Editing a nanobody against a DUF6968 family protein

The starting design is a 120-residue nanobody that sits against a helix and a neighboring patch of strands on its target, a DUF6968 family protein from Xanthomonadaceae. Every structure and binding outcome here comes from prediction, and none has been measured.

Target sequence: MNENQEHVLKRTLKAGSTIVIVTINKPSEDGGDFRCQYTIDDGESRRVSYAMGMDSVQAMQLAMKKIGVDLISLGKKIGNPINWLEDDSEGSGF

Starting nanobody: QVQLQESGGGLVQAGGSLRLSCAASGSTFGITMMGWYRQAPGKEREFVAGILELGGTDYADSVKGRFTISRDNDTVYLQMNSLKPEDTAVYYCAAARFTVSRRAEYYSYWGQGTQVTVSS

Predicted starting complex, target first:
């Protein structure tokens, strides 16, 4: 049975040898807005955050933009950029 | 961070017009909504109008048809026509990153406010 809080998207990334996992929840209604929650887990800490939009599409679009910024910040903290692919000209893809 | 500076407030007769401006400066990347709130003495701060990154607009029912929000780069304008005494308030510019909402709690950046007084 599909629950409203299930993760609907997942991406595994690397910062050097560190594995970073991003998960994105199905957007849900929140007081007339939509909330899109996401998690970034680098194995040492788990960051839970969200974006708000007027509808579920906007909330998810904003969450993905915010994830991109969060991953740049996390990469600086780790000391390695966070990349989706091994080689990597694509960055995190967010 | 982001600094917001309002201008254009003042005293005007009922039926008149004013144009407010809000200049945003600093690190404006990721600002997805800018808007105007107002607060009259003894009342709660209320949403007036907002403009999204791509130009979409949202208005409180009380100002629809009389107020127009617009944007030129990092400056947002509020054209206020057919002003009424009940529009008297301090008008605040506000901005939010990666969030679009009428709810004031999601706006992280606020100006200092500009007084609008509409006399009868």

Residues are numbered sequentially along each chain, without an antibody numbering scheme. On the helical side, the binder's CDR1 rests Phe29 on the target's Val69 and Thr32 on its Leu62, while Glu53 in CDR2 forms a salt bridge with the target's Lys65. The rest of the interface comes from CDR3, where Val100 hydrogen-bonds backbone to backbone with the target's Met52 and nestles among its Met54, Gln58 and Leu62. Each variant is compared with the parent sequence, meaning the best design so far.

The first variant is F98Y. The binder's Phe98, in CDR3, lies against Lys65, Lys66 and Val69 on the target's helix. F98Y yields a binder predicted to be far looser, with no reliable placement on the target. Valine and the carbon stems of lysines make a greasy bed for a ring, and an added hydroxyl may be hard to accommodate there.

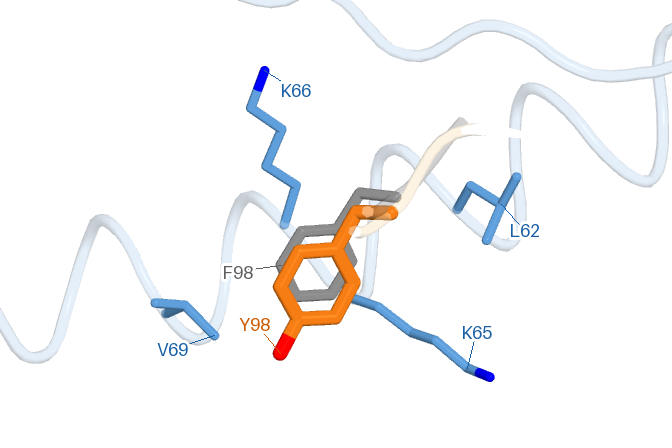
F98Y near the target's Leu62, Lys65, Lys66 and Val69, with the old side chain in gray, the new one in orange and target residues in blue. In every panel, a dashed line is a polar contact in that particular model; only those that persist from model to model count as bonds in the text.

F98Y/Y106Q pairs that edit with another in CDR3, where Tyr106 hydrogen-bonds to the target's Arg35 and leans on its Tyr50 and Met52. If these edits were made, binding would probably be compromised. The pose shifts: Tyr98 now hydrogen-bonds to the target's Asp33 and lies along its Met52, Gly53, Met54 and Gln58, while Gln106 finds no lasting partner. The binder's Glu53 and Arg103 lose their salt bridges to Lys65 and Asp33. The contacts don't explain why the pair fares less badly than F98Y alone.

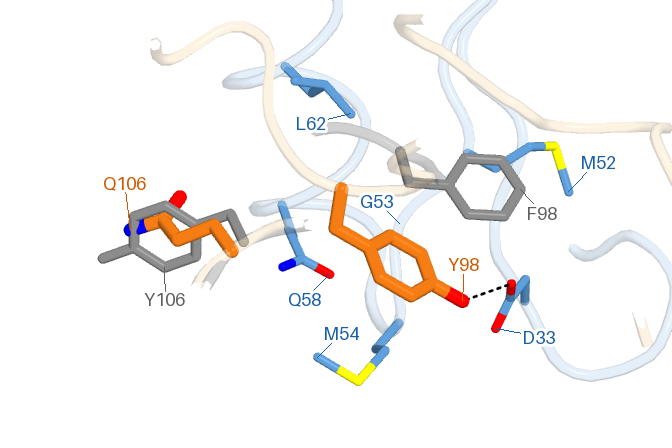
F98Y/Y106Q with the parent overlaid on the variant's pose, near the target's Asp33, Met52, Met54 and Gln58.

F98E/R103S changes the same helix-facing ring along with CDR3's Arg103, which forms salt bridges with the target's Asp30 and Asp33 and hydrogen-bonds to the Asp30 backbone. The pair is predicted to make the nanobody bind much worse, and no trustworthy pose emerges. Glutamate might seem a match for the target's lysines, but a ring and a positive charge vanish together, so the blame can't be divided.

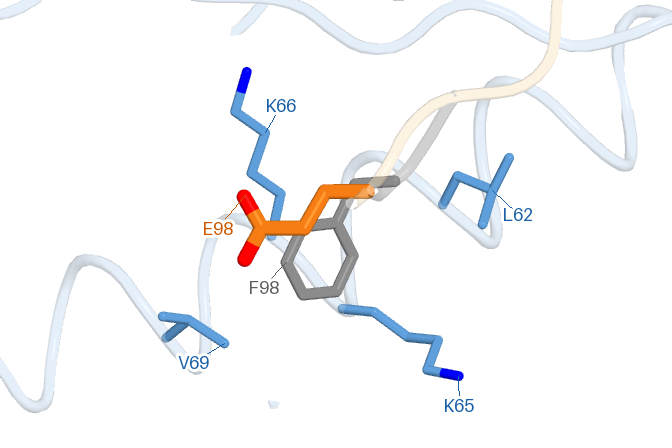
F98E near the target's Leu62, Lys65, Lys66 and Val69.

Y106S puts a small side chain where the binder's tyrosine meets the target's Arg35, Tyr50 and Met52. Introducing it lowers the predicted affinity. Ser106 only grazes the target's Asp33. It keeps a hydroxyl but is presumably too short to cover the surface that the ring did.

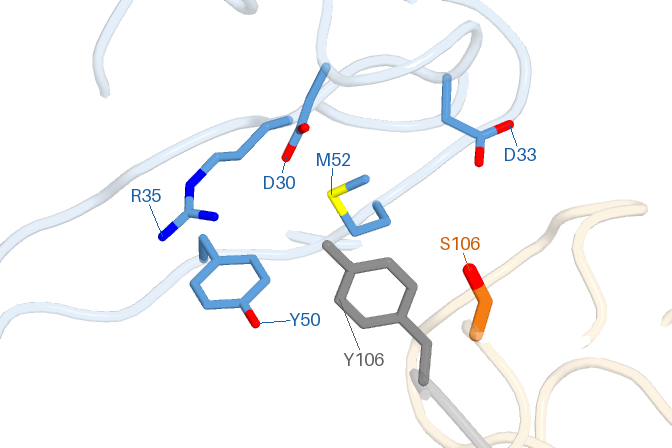
Y106S near the target's Asp33, Arg35, Tyr50 and Met52.

L52N moves to CDR2, where the binder's Leu52 just brushes the target's Met54 and Gln58. This variant is expected to leave the nanobody less able to bind. Asn52 makes no consistent contact. Even a light nonpolar touch may be worth something, or the leucine may help support the binder's own loops.

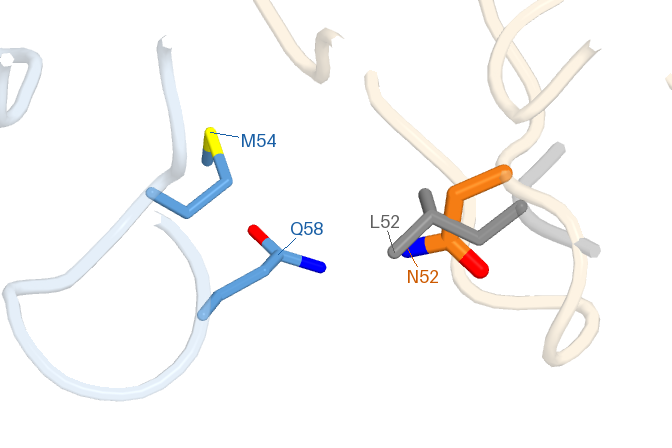
L52N near the target's Met54 and Gln58.

Y106D swaps the ring that touches the target's Arg35, Tyr50 and Met52 for an acid. It yields a far looser binder in the prediction, with no dependable pose. Although Arg35 offers an opposite charge, aspartate is a poor cover for Tyr50 and Met52, and the target's nearby Asp30 and Asp33 may repel it.

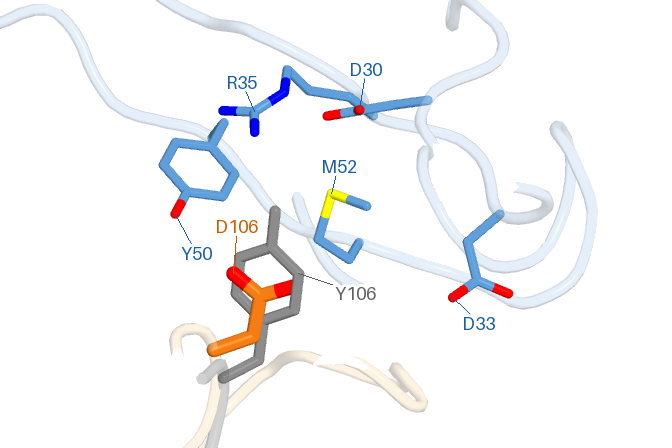
Y106D near the target's Asp30, Asp33, Arg35, Tyr50 and Met52.

T99G/Y106R puts a positive charge at that position and strips the side chain from CDR3's Thr99. Both old residues rest on the target's Met52. With these edits, binding would probably be badly compromised, and the nanobody can't be placed with confidence. Glycine may loosen the loop and arginine may sit poorly beside the target's Arg35, but this variant doesn't separate the two.

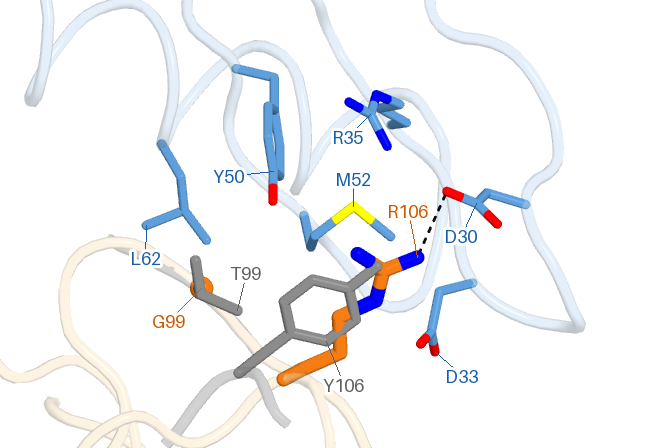
T99G/Y106R near the target's Arg35, Tyr50, Met52 and Leu62.

S101D edits the CDR3 serine that hydrogen-bonds to the target's Asp33. It is predicted to make the nanobody bind worse. The binder takes a different pose, in which Asp101 has no stable contact. The likely reason is that a hydrogen-bond donor has become a negative charge facing another negative charge.

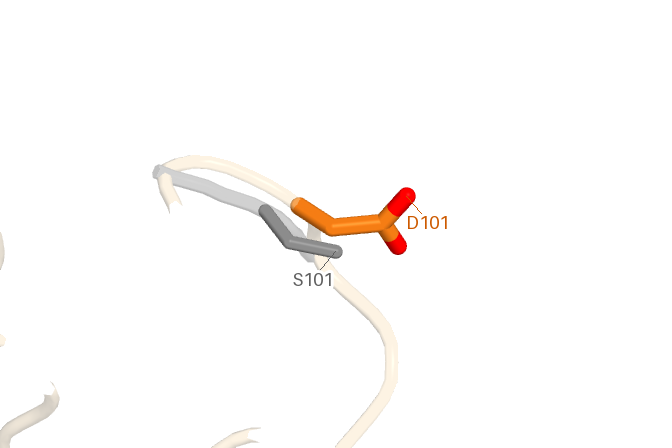
S101D, with the parent overlaid on the variant's pose.

R97E/T99S changes two CDR3 residues: Arg97, which has no persistent target contact, and Thr99, which rests on the target's Met52. Introducing the pair raises the predicted affinity, and it becomes the parent sequence. Ser99 stays against Met52 and gains a hydrogen bond to its backbone, while Glu97 lightly touches the target's Lys65. Losing threonine's methyl may let the loop settle closer, and the charge reversal may suit the lysine-bearing helix. Either edit, or both, could be responsible.

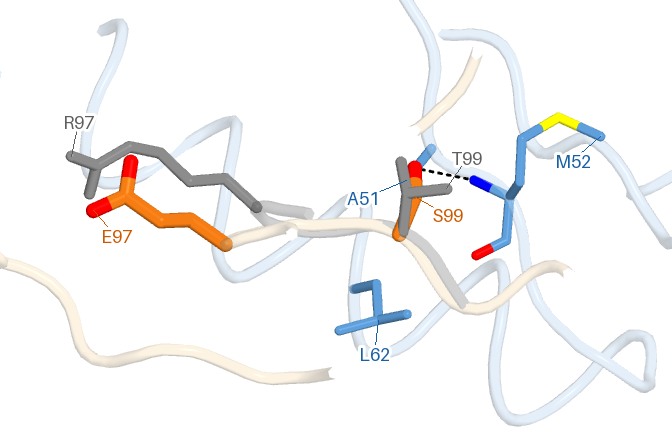
R97E/T99S near the target's Ala51, Met52 and Leu62.

R103S, now by itself, replaces the binder's arginine that pairs with the target's Asp30 and Asp33. The variant is expected to be less able to bind than the new parent. Ser103 holds on to nothing on the target, which suggests that this acidic patch calls for arginine's reach and positive charge.

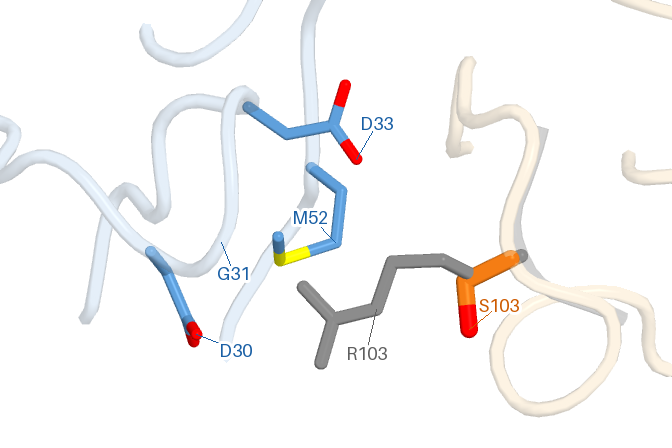
R103S near the target's Asp30, Gly31, Asp33 and Met52.

F98G/S99G removes adjacent CDR3 side chains, the ring on the target's Lys65, Lys66 and Val69 and the serine at its Met52. The result is a much looser predicted binder that lacks a credible pose. Beyond the lost packing, consecutive glycines probably make the loop more flexible and costlier to hold in place.

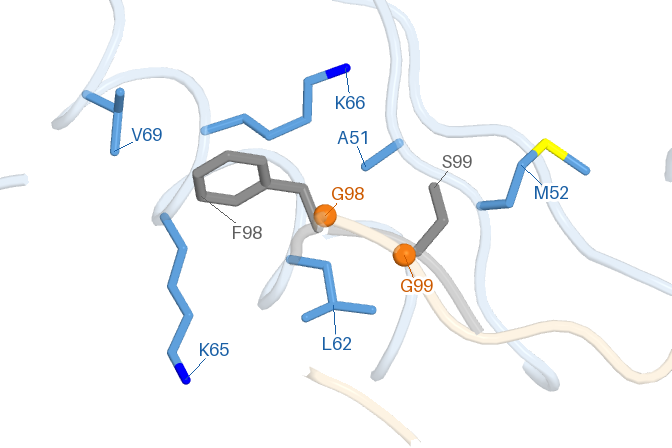
F98G/S99G near the target's Met52, Lys65, Lys66 and Val69.

Y106F takes the hydroxyl off the binder's tyrosine, which hydrogen-bonds to the target's Arg35 and leans on its Tyr50 and Met52. With this edit, binding would probably be improved, and it joins R97E/T99S in the parent sequence. Phe106 gives up the hydrogen bond and keeps the packing. Taken with the serine and aspartate results, this suggests that the ring is what matters. The hydroxyl may have cost more to pull out of water than its bond repaid.

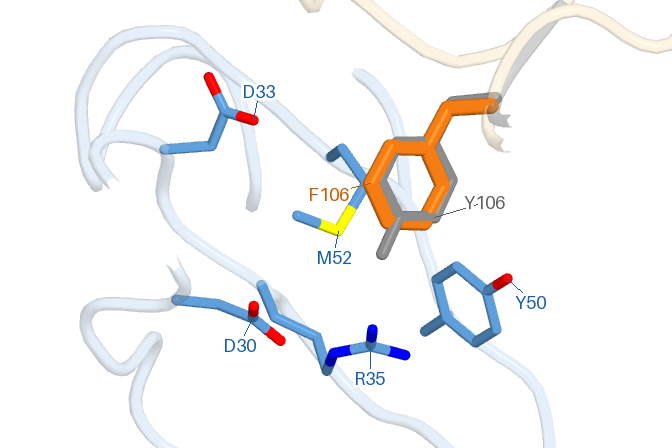
Y106F near the target's Arg35, Tyr50 and Met52.

S99G/F106D edits the binder's serine at the target's Met52 backbone and its phenylalanine on Tyr50 and Met52. These edits are predicted to make it bind far worse, leaving its position uncertain. Aspartate at 106 did similar damage alone in an earlier parent, so the glycine's share is unknown.

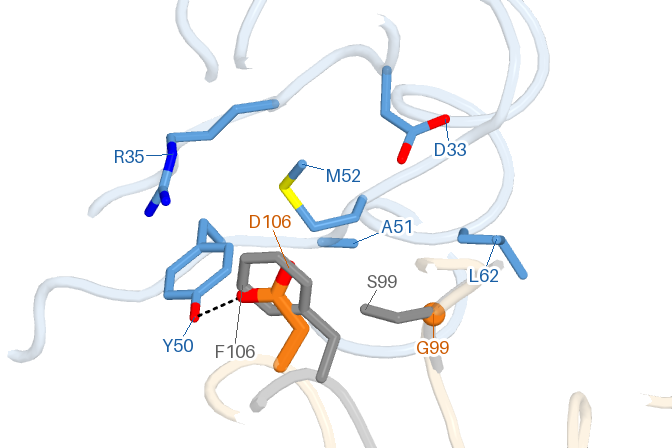
S99G/F106D near the target's Arg35, Tyr50, Ala51 and Met52.

M33Q turns to CDR1, where the binder's Met33 makes no regular contact with the target. Introducing it keeps the predicted affinity about where it was, and the edit is not carried forward. Gln33 doesn't engage the target either, so a polar side chain of similar size seems to be tolerated.

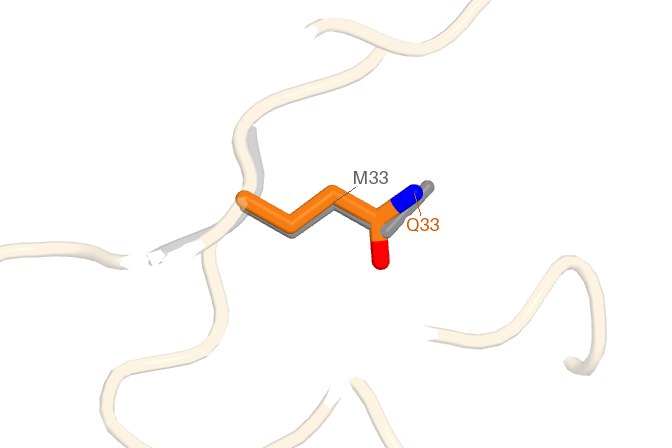
M33Q in the binder's CDR1.

A104P places a proline in CDR3 at an alanine that has no sustained target contact. The variant is expected to be about as able to bind as the parent, which stays unchanged. Pro104 also stays clear of the target. Proline restricts the backbone, but the loop apparently accepts that without profiting from it.

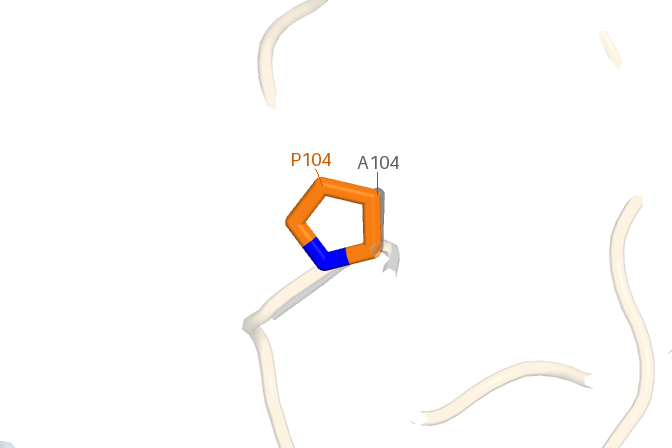
A104P in the binder's CDR3.

L52K/F98W alters the CDR2 leucine that skims the target's Gln58 and the CDR3 ring on its Lys65, Lys66 and Val69. It yields a far looser binder in the prediction. Lys52 lies against the target's Met54, and Trp98 keeps the helix contacts while adding a backbone-to-backbone hydrogen bond with the target's Met52. The binder's Ser99, however, loses its own bond to that backbone. The bigger ring may push the loop out of register, though the lysine could also be at fault.

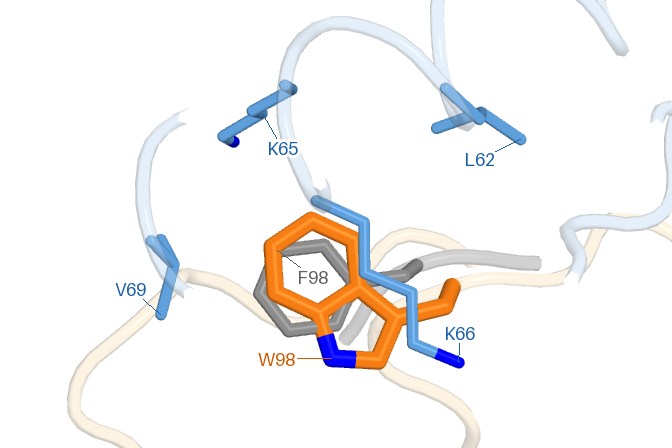
F98W near the target's Leu62, Lys65, Lys66 and Val69.

S101Y puts a large ring where the binder's serine hydrogen-bonds to the target's Asp33. If this edit were made, binding would probably be severely compromised, and no convincing pose is found. Tyrosine has a hydroxyl too, but carries it much farther from the backbone, and there may be no room for the ring.

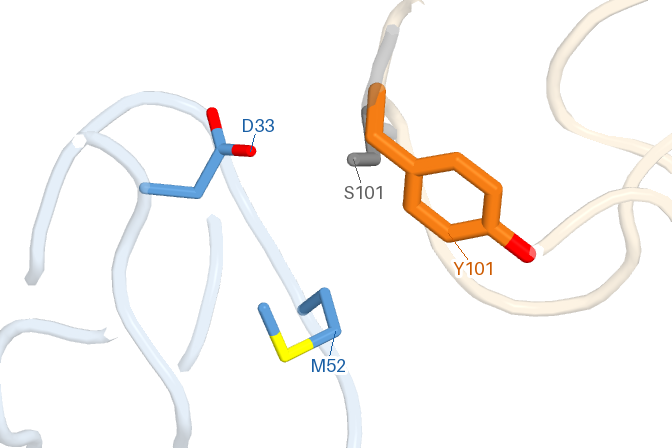
S101Y near the target's Asp33 and Met52.

M34V changes a CDR1 methionine that has no steady hold on the target. The edit is predicted to make the nanobody bind better, and it enters the parent sequence. Val34 has no such hold either, so the contacts don't explain the gain. This position usually points into a nanobody's core, where valine might subtly change how the loops are supported.

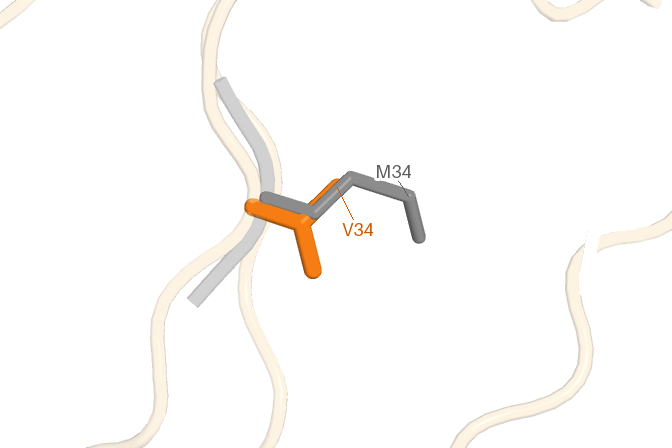
M34V in the binder's CDR1.

F29L/R103I edits the CDR1 ring on the target's Val69 and the CDR3 arginine paired with its Asp30 and Asp33. Introducing both sharply lowers the predicted affinity. Leu29 no longer keeps contact with the target, and Ile103 only brushes Asp33. Losing the salt bridges probably contributes, as with R103S, but the cost of F29L alone is untested.

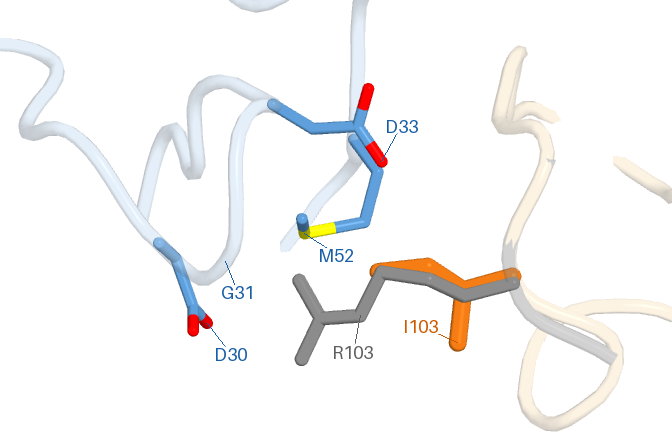
R103I near the target's Asp30, Gly31, Asp33 and Met52.

The best design overall is M34V/R97E/T99S/Y106F. It has a confidently modelled interface and is predicted to bind far better than the starting nanobody.

Final nanobody: QVQLQESGGGLVQAGGSLRLSCAASGSTFGITMVGWYRQAPGKEREFVAGILELGGTDYADSVKGRFTISRDNDTVYLQMNSLKPEDTAVYYCAAAEFSVSRRAEFYSYWGQGTQVTVSS

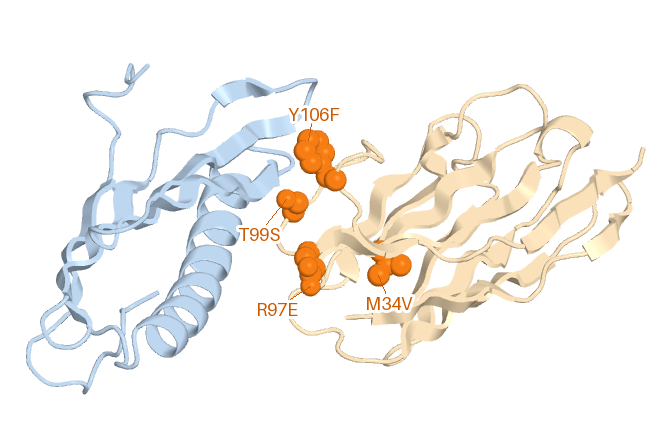
The whole final complex, with the target in pale blue, the binder in pale orange and the side chains that differ from the start as orange spheres.

Against this target, the predictions favor a CDR3 that wraps around the target's Met52, with phenylalanines at binder position 98, on the helix at Lys65, Lys66 and Val69, and at 106, on Tyr50 and Met52. Between them, they favor small serines at 99, bonded to the Met52 backbone, and at 101, bonded to Asp33, followed by an arginine at 103 for Asp30 and Asp33. Val100, Phe29 and Thr32 complete the binder's interface, though none was varied alone. Away from the main contacts, the predictions prefer valine at binder position 34 and leucine at 52, while the support for Glu97 and Ser99 comes only as a pair.

The predictions disfavor acids at binder positions 101 and 106, bulk at 101, a small polar residue at 106 and loss of the charge at 103. Every variant that replaced Phe98 or put glycine at 99 also fared worse, although most of those carried a second edit.